The target is a SiaC family regulatory phosphoprotein domain-containing protein from Ekhidna.

Target sequence: MSENEDVIPSVRFNPSTGLLKIEGRSAMRDVQDFYLPIIEQVKNTTVPTFIVEIKLEHFDTGTMKCLFLLMKELKEKQAMGAMIMVRWFSEAGDEDHRELGEDLESRSDLKFNYVSK

Starting nanobody, numbered sequentially: DVQLVESGGGLVQAGGSLRLSCAASGFTFSDDIMYWGRQAPGKGREWVSGINWNGDDIAYASSVKGRFTISRDNAKNTLYLQMNNLKPEDTALYYCVKVEITFDRETYETTVEYYWGQGTQVTVSS

Folding the sequences together gives this model.
């Protein structure tokens, strides 16, 4: 049986406050079509602080690549003087999921805060 | 209620200096990120500089870096902006801004709210 159905997370971005929430499950074939517009919104937003919450229970490799692209854009904002706060959510005791966040943090050269549920 | 009262604005010649102050009340000042924003005539609001609660993370817009210095005195609940080498393009209404980031550990909800003061006018003549 083919796994062809996309699972799309909830994404909410408030450009007036800089709060971006990505929540749920993320597994889709045309992943860039979903995430690149969000990244463009971030690119076009000028606020003193971005707060980005990653609450993904499940995500695929394509999503991880898009999250890295988002982190690169946030790093550009930091270089232009904004403060960046990234929160990575995982279930308590799910060390593999937390490690994925730590890998992304390391590659992005940003500082993450880790929240265990 | 959150209250932010700016002062120290005025008319100054290009190359001059001003020091802005923002007196804060109605919240626990030492827990918040504070910013200076500005709005020039006919233009949108832009941020200028920000400082976290203990002063170890400071941000500047590229247009003011090296000329402006943000600081805070948590004992006096006061935010400052020292502005040196002022240019005519620095002419604007300057706002003290509180960024309230609230994280509820029981619900895991984050809210972000901006509080703006009334502003203090800075006018730089050539």
């Amino acid at each position: 049986m083919s796994e062809n159905e996309d699972v799309i997370p909830s994404v909410r971005f408030n450009p007036s406050t800089g709060l971006l929430k990505i929540e749920g499950r993320s597994a889709m074939r045309d992943v860039q079509d979903f995430y690149l517009p969000i990244i463009e919104q971030v690119k076009n937003t000028t606020v003193p602080t971005f707060i980005v919450e990653i609450k993904l229970e499940h995500f695929d490799t394509g999503t991880m690549k898009c999250l890295f692209l988002l982190m690169k854009e946030l790093k550009e904002k930091q270089a232009m003087g904004a403060m960046i706060m990234v929160r990575w959510f995982s279930e308590a005791g799910d060390e593999d999921h937390r490690e994925l966040g730590e890998d992304l943090e390391s590659r992005s050269d940003l500082k993450f805060n880790y929240v265990s549920k | 209620d959150v209250q932010l009262v700016e002062s120290g604005g005025g008319l100054v010649q290009a190359g001059g200096s001003l020091r802005l102050s923002c007196a804060a009340s109605g919240f626990t000042f030492s827990d918040d990120i504070m910013y200076w924003g500005r709005q020039a005539p006919g233009k949108g609001r832009e941020w200028v500089s920000g400082i976290n609660w203990n002063g170890d993370d400071i941000a500047y817009a590229s247009s003011v870096k090296g000329r402006f210095t943000i600081s805070r005195d948590n004992a006096k609940n006061t935010l400052y902006l020292q502005m040196n080498n002022l240019k005519p393009e620095d002419t604007a209404l300057y706002y003290c801004v509180k960024v309230e980031i609230t994280f509820d550990r029981e619900t895991y909800e984050t809210t972000v709210e901006y509080y703006w003061g009334q502003g203090t006018q800075v006018t730089v003549s050539s």

Every structure and outcome here is a computed prediction rather than a measurement.

Q: Is the binder's Y108W mutant predicted to bind more poorly than the starting design?

A: No, predicted binding is comparable. In CDR3, Y108 packs against target F89, V115 and K117, and its backbone hydrogen-bonds to target K55. Tryptophan keeps the packing and leans on K55 without that bond. The larger ring brings no clear benefit, so the starting sequence remains the working design.

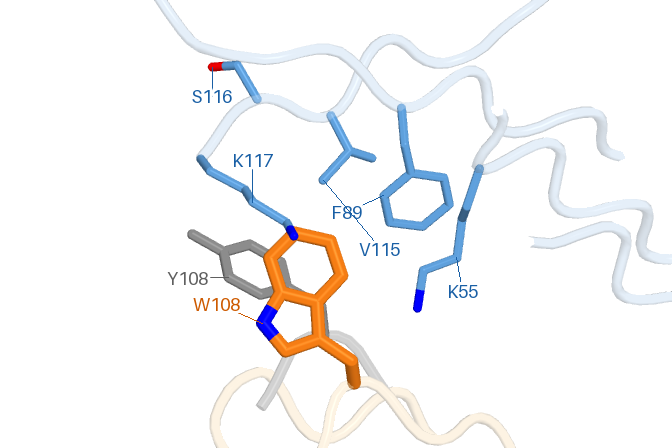
Y108W near target K55, F89, V115 and K117, with the old side chain gray, the new one orange and target residues blue. Dashes in these pictures mark polar contacts in a single prediction; a bond that most other predictions lack is treated as absent in the text.

Q: What would you expect Y35R to do to binding strength?

A: Probably weaken it greatly. Y35, in CDR1, rests on target P48 and hydrogen-bonds to that residue's backbone and to T49. With arginine, no reliable complex is predicted. A flexible, charged side chain is likely a poor substitute for a ring against this uncharged patch.

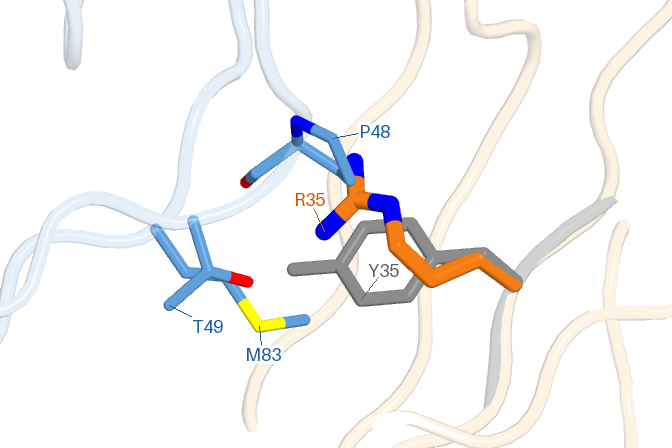
Y35R overlaid on the working design's pose, beside target P48, T49 and M83.

Q: What does Y114D do to predicted affinity?

A: It lowers it sharply. Y114, in CDR3, lies against target T17 and P48, while the aspartate mutant has no dependable pose. Neither target residue offers a positive charge, so placing a carboxylate here may be costly.

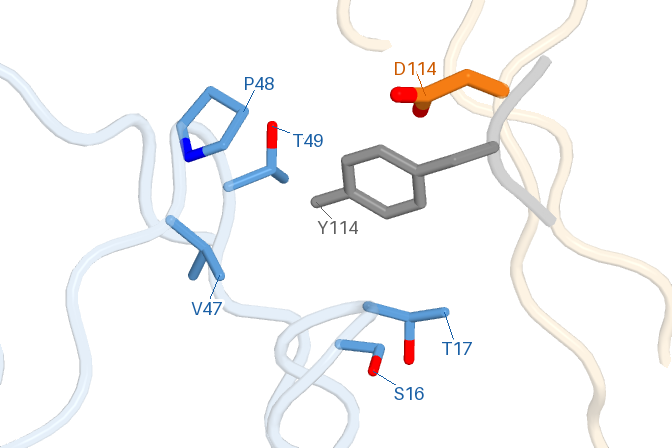
Y114D beside target S16, T17, P48 and T49.

Q: Can Y108G out-bind the working design in the prediction?

A: No, it ties. Glycine only grazes target K55, giving up the tyrosine's packing on F89, V115 and K117. Since enlarging and removing the ring both make little difference, this side chain seems to contribute little. Y108 stays.

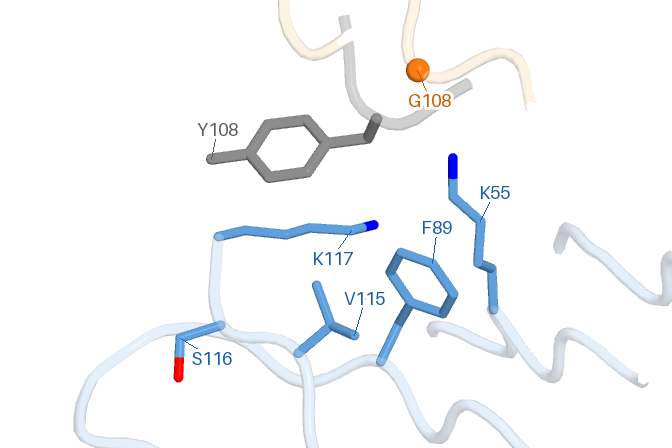
Y108G near target K55, F89, V115 and K117.

Q: Is it true that I101H is predicted to bind more poorly than the working design?

A: Yes, far more poorly. I101, in CDR3, meets I51 on a target strand, and histidine leaves the binding mode uncertain. A polar ring presumably cannot replace the fit between these aliphatic side chains.

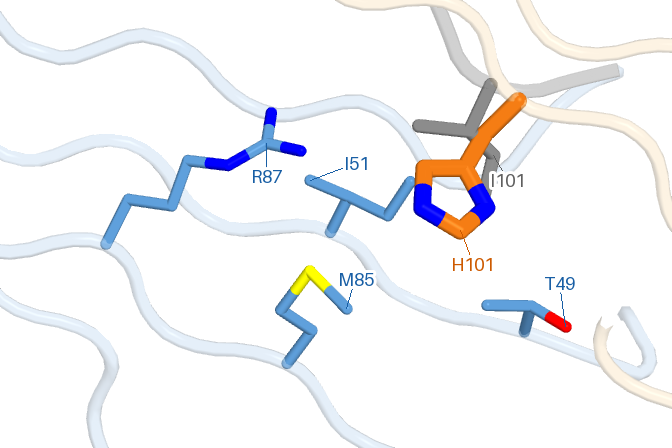
I101H among target T49, I51, M85 and R87.

Q: What effect on binding would you expect from E109Q?

A: Probably a weakening. E109, in CDR3, forms a salt bridge with target K21, which glutamine merely brushes. A new backbone hydrogen bond between binder S62 and target A79 does not compensate. The side chains are similar in size, so the charge appears to be what matters.

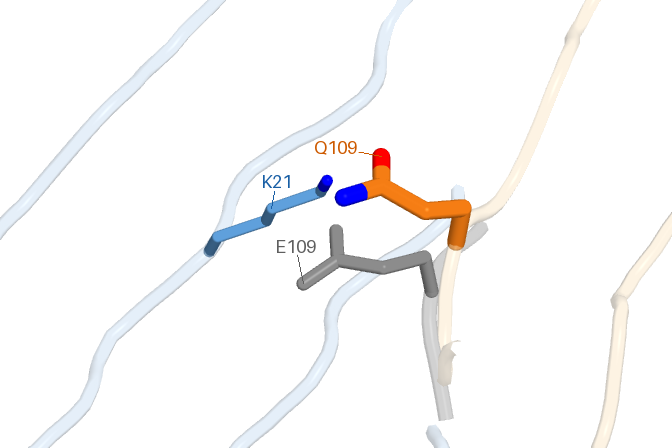
E109Q beside target K21.

Q: How does R105N affect predicted affinity?

A: It raises it, and this mutant becomes the working design. Neither arginine nor asparagine at this CDR3 position touches the target consistently. Nearby, binder F103 loses contact with target F89, and binder Y108 with V115, along with its bond to K55. The contacts do not explain the gain.

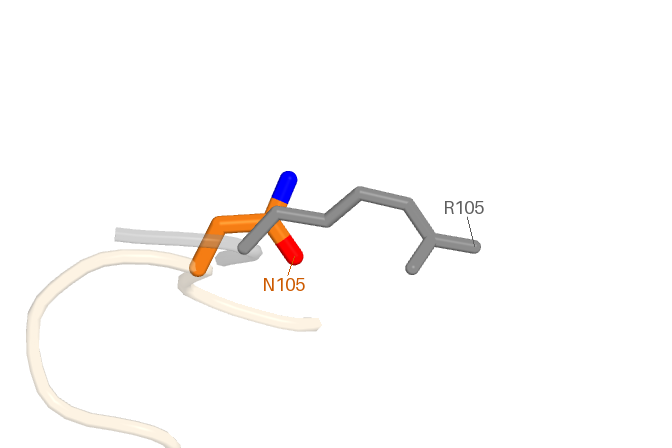
R105N, with no target residue close enough to be drawn.

Q: Is T110Y expected to out-bind the working design?

A: No, it falls far short. T110, in CDR3, packs against target L19 and E53 and hydrogen-bonds to E53 and R87, while its backbone bonds to K21. The tyrosine mutant finds no convincing pose. It still has a hydroxyl, but probably too much bulk to sit within this network.

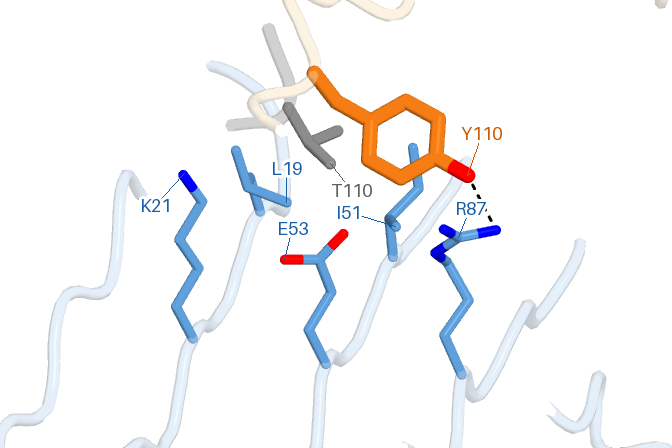
T110Y among target L19, K21, E53 and R87.

Q: Does F103I bind more poorly than the working design, as modelled?

A: Yes, it does. F103, in CDR3, now lies against target M85 and R87, whereas isoleucine scarcely reaches R87. Hydrophobicity alone seems insufficient, and a broad, flat ring may be needed to cover these long side chains.

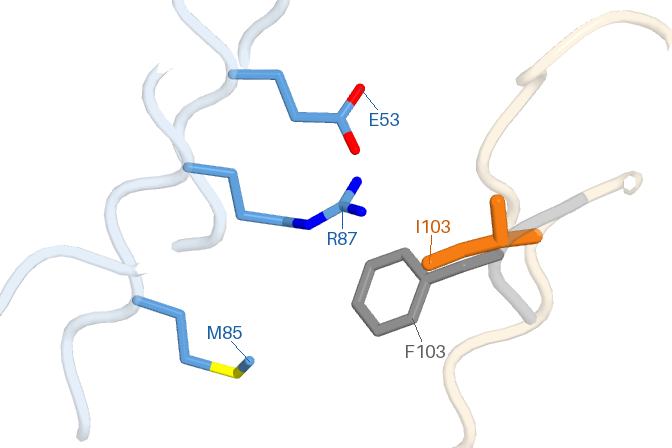
F103I near target E53, M85 and R87.

Q: What should T110W do to predicted binding strength?

A: Probably weaken it severely. Threonine's bonds to target E53 and R87 give way to a complex that cannot be modelled with confidence. Together with tyrosine's result, this suggests that the site has no room for a large ring.

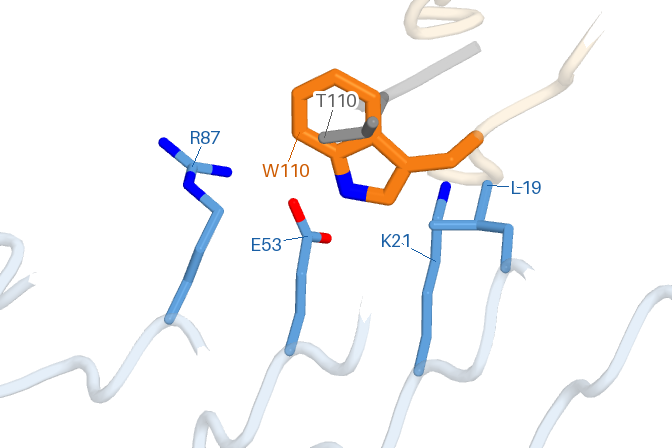
T110W overlaid on the working design's pose, among target L19, K21, E53 and R87.

Q: What does V112I do to computed affinity?

A: It leaves it about unchanged. Valine and isoleucine at this CDR3 position both pack against target T17, L19 and I51. Binder F103 and T110 gain contact with I51, while binder E109 loses a salt bridge to target R12. The patch seems to accept either branched side chain, and V112 is kept.

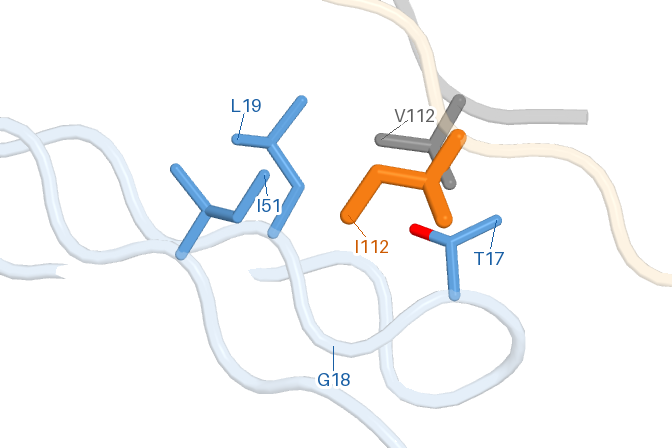
V112I against target T17, L19 and I51.

Q: Can Y114S out-bind the working design in the prediction?

A: No, it falls short. Tyrosine rests on target P48, but serine makes no lasting contact, and the bridge from binder E109 to target R12 is lost. Serine is probably too short to offer anything in return for the ring.

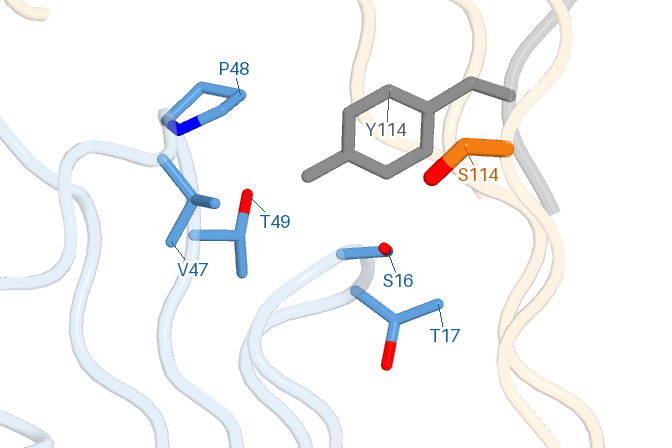
Y114S near target S16, T17, P48 and T49.

Q: Is F103D predicted to bind more poorly than the working design?

A: Yes. Aspartate trades the ring's packing on target M85 and R87 for a salt bridge to R87, but it also sits close to the negatively charged target E53. Lost packing and repulsion plausibly outweigh the bridge, even though binder I101 now reaches M85.

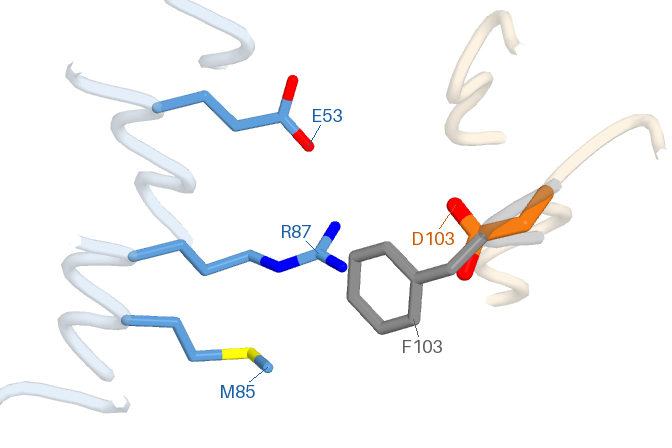
F103D near target E53, M85 and R87.

Q: What would you expect F103S to do to binding?

A: Probably weaken it. Serine hydrogen-bonds to target R87 instead of packing on it and M85. Binder I101 picks up M85, and binder Y108 regains its bond to target K55, yet these are not enough. Aliphatic, acidic and small polar replacements all fare worse, which points to the missing ring as the shared cause.

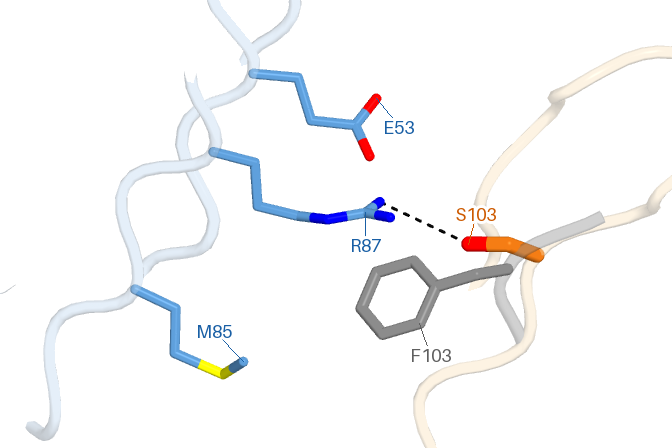
F103S near target E53, M85 and R87.

Q: What does G50W do to predicted affinity?

A: It raises it, and the change joins R105N in the working design. G50, in CDR2, hardly reaches target M83, whereas tryptophan packs against it. Binder framework residue W47 also gains contact with target G81 and A82, and binder S62 hydrogen-bonds to the backbone of target A79. The indole likely fills space that glycine leaves empty.

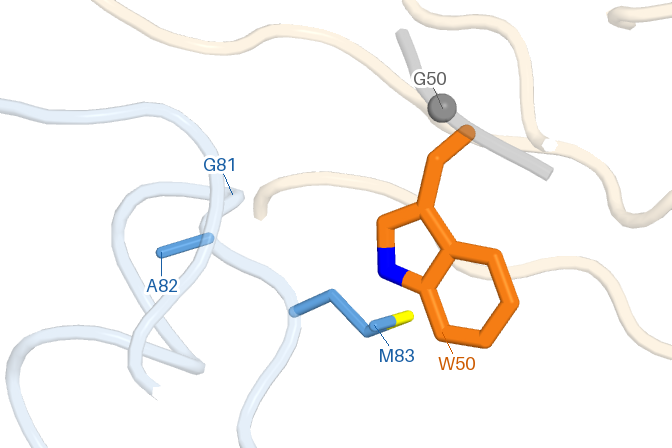
G50W beside target G81, A82 and M83.

Q: Can Y114N out-bind the working design in the prediction?

A: Yes, it can, and the change is kept. In this background, Y114 packs against target T17, V47, P48 and T49 and hydrogen-bonds to the T17 and T49 backbones. Asparagine instead bonds to the backbone of target S16.

Elsewhere, binder W50 adds packing on target P48 and a hydrogen bond to the G81 backbone. Binder I33 reaches target T49, while binder Y35 loses its bond to it. A neutral amide may suit this loop better than charged aspartate or short serine, though both of those were tried without W50.

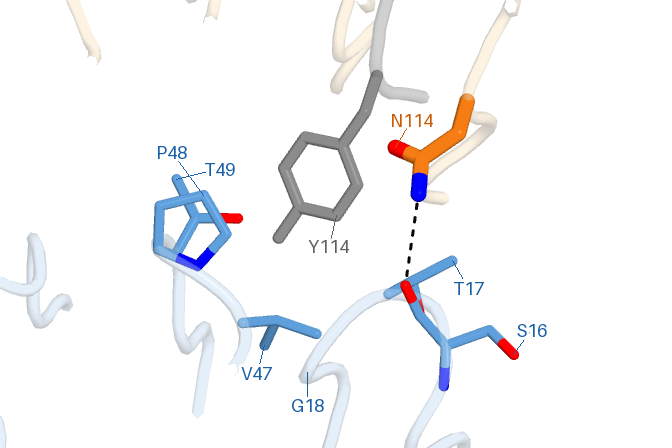
Y114N near target S16, T17, V47, P48 and T49.

The best design overall carries G50W+R105N+Y114N. It has a confidently modelled interface and is predicted to bind far better than the starting nanobody.

Final sequence: DVQLVESGGGLVQAGGSLRLSCAASGFTFSDDIMYWGRQAPGKGREWVSWINWNGDDIAYASSVKGRFTISRDNAKNTLYLQMNNLKPEDTALYYCVKVEITFDNETYETTVENYWGQGTQVTVSS

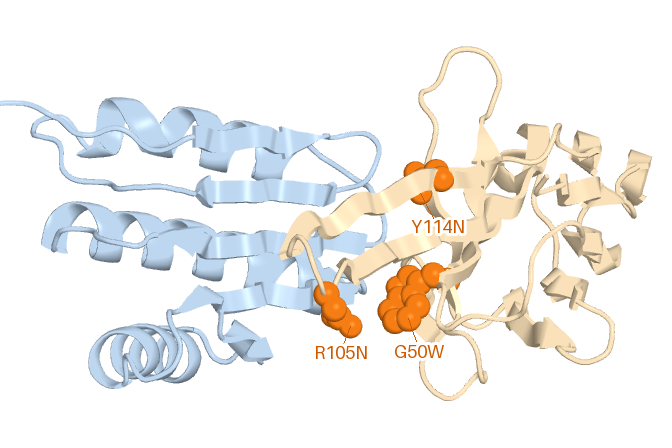
The final complex, with the target pale blue, the binder pale orange and the side chains that differ from the start as orange spheres.

Against the target surface around P48, G81 and M83, the predictions favor aromatic binder residues: keep Y35 and add tryptophan at 50, alongside W47. On the target's strands, they favor isoleucine at binder position 101 against I51, phenylalanine at 103 over M85 and R87, and valine or isoleucine at 112 by L19.

For polar contacts, they favor a compact threonine at 110 bonding to target E53 and R87, and glutamate at 109 opposite target K21. Asparagine is preferred at 114, by target S16, at least with W50 present. It is also preferred at 105, for reasons the contacts leave open, while position 108 tolerates both glycine and tryptophan.

The changes to avoid are arginine at 35, histidine at 101, loss of the ring at 103 or the charge at 109, large aromatics at 110, and aspartate or serine at 114.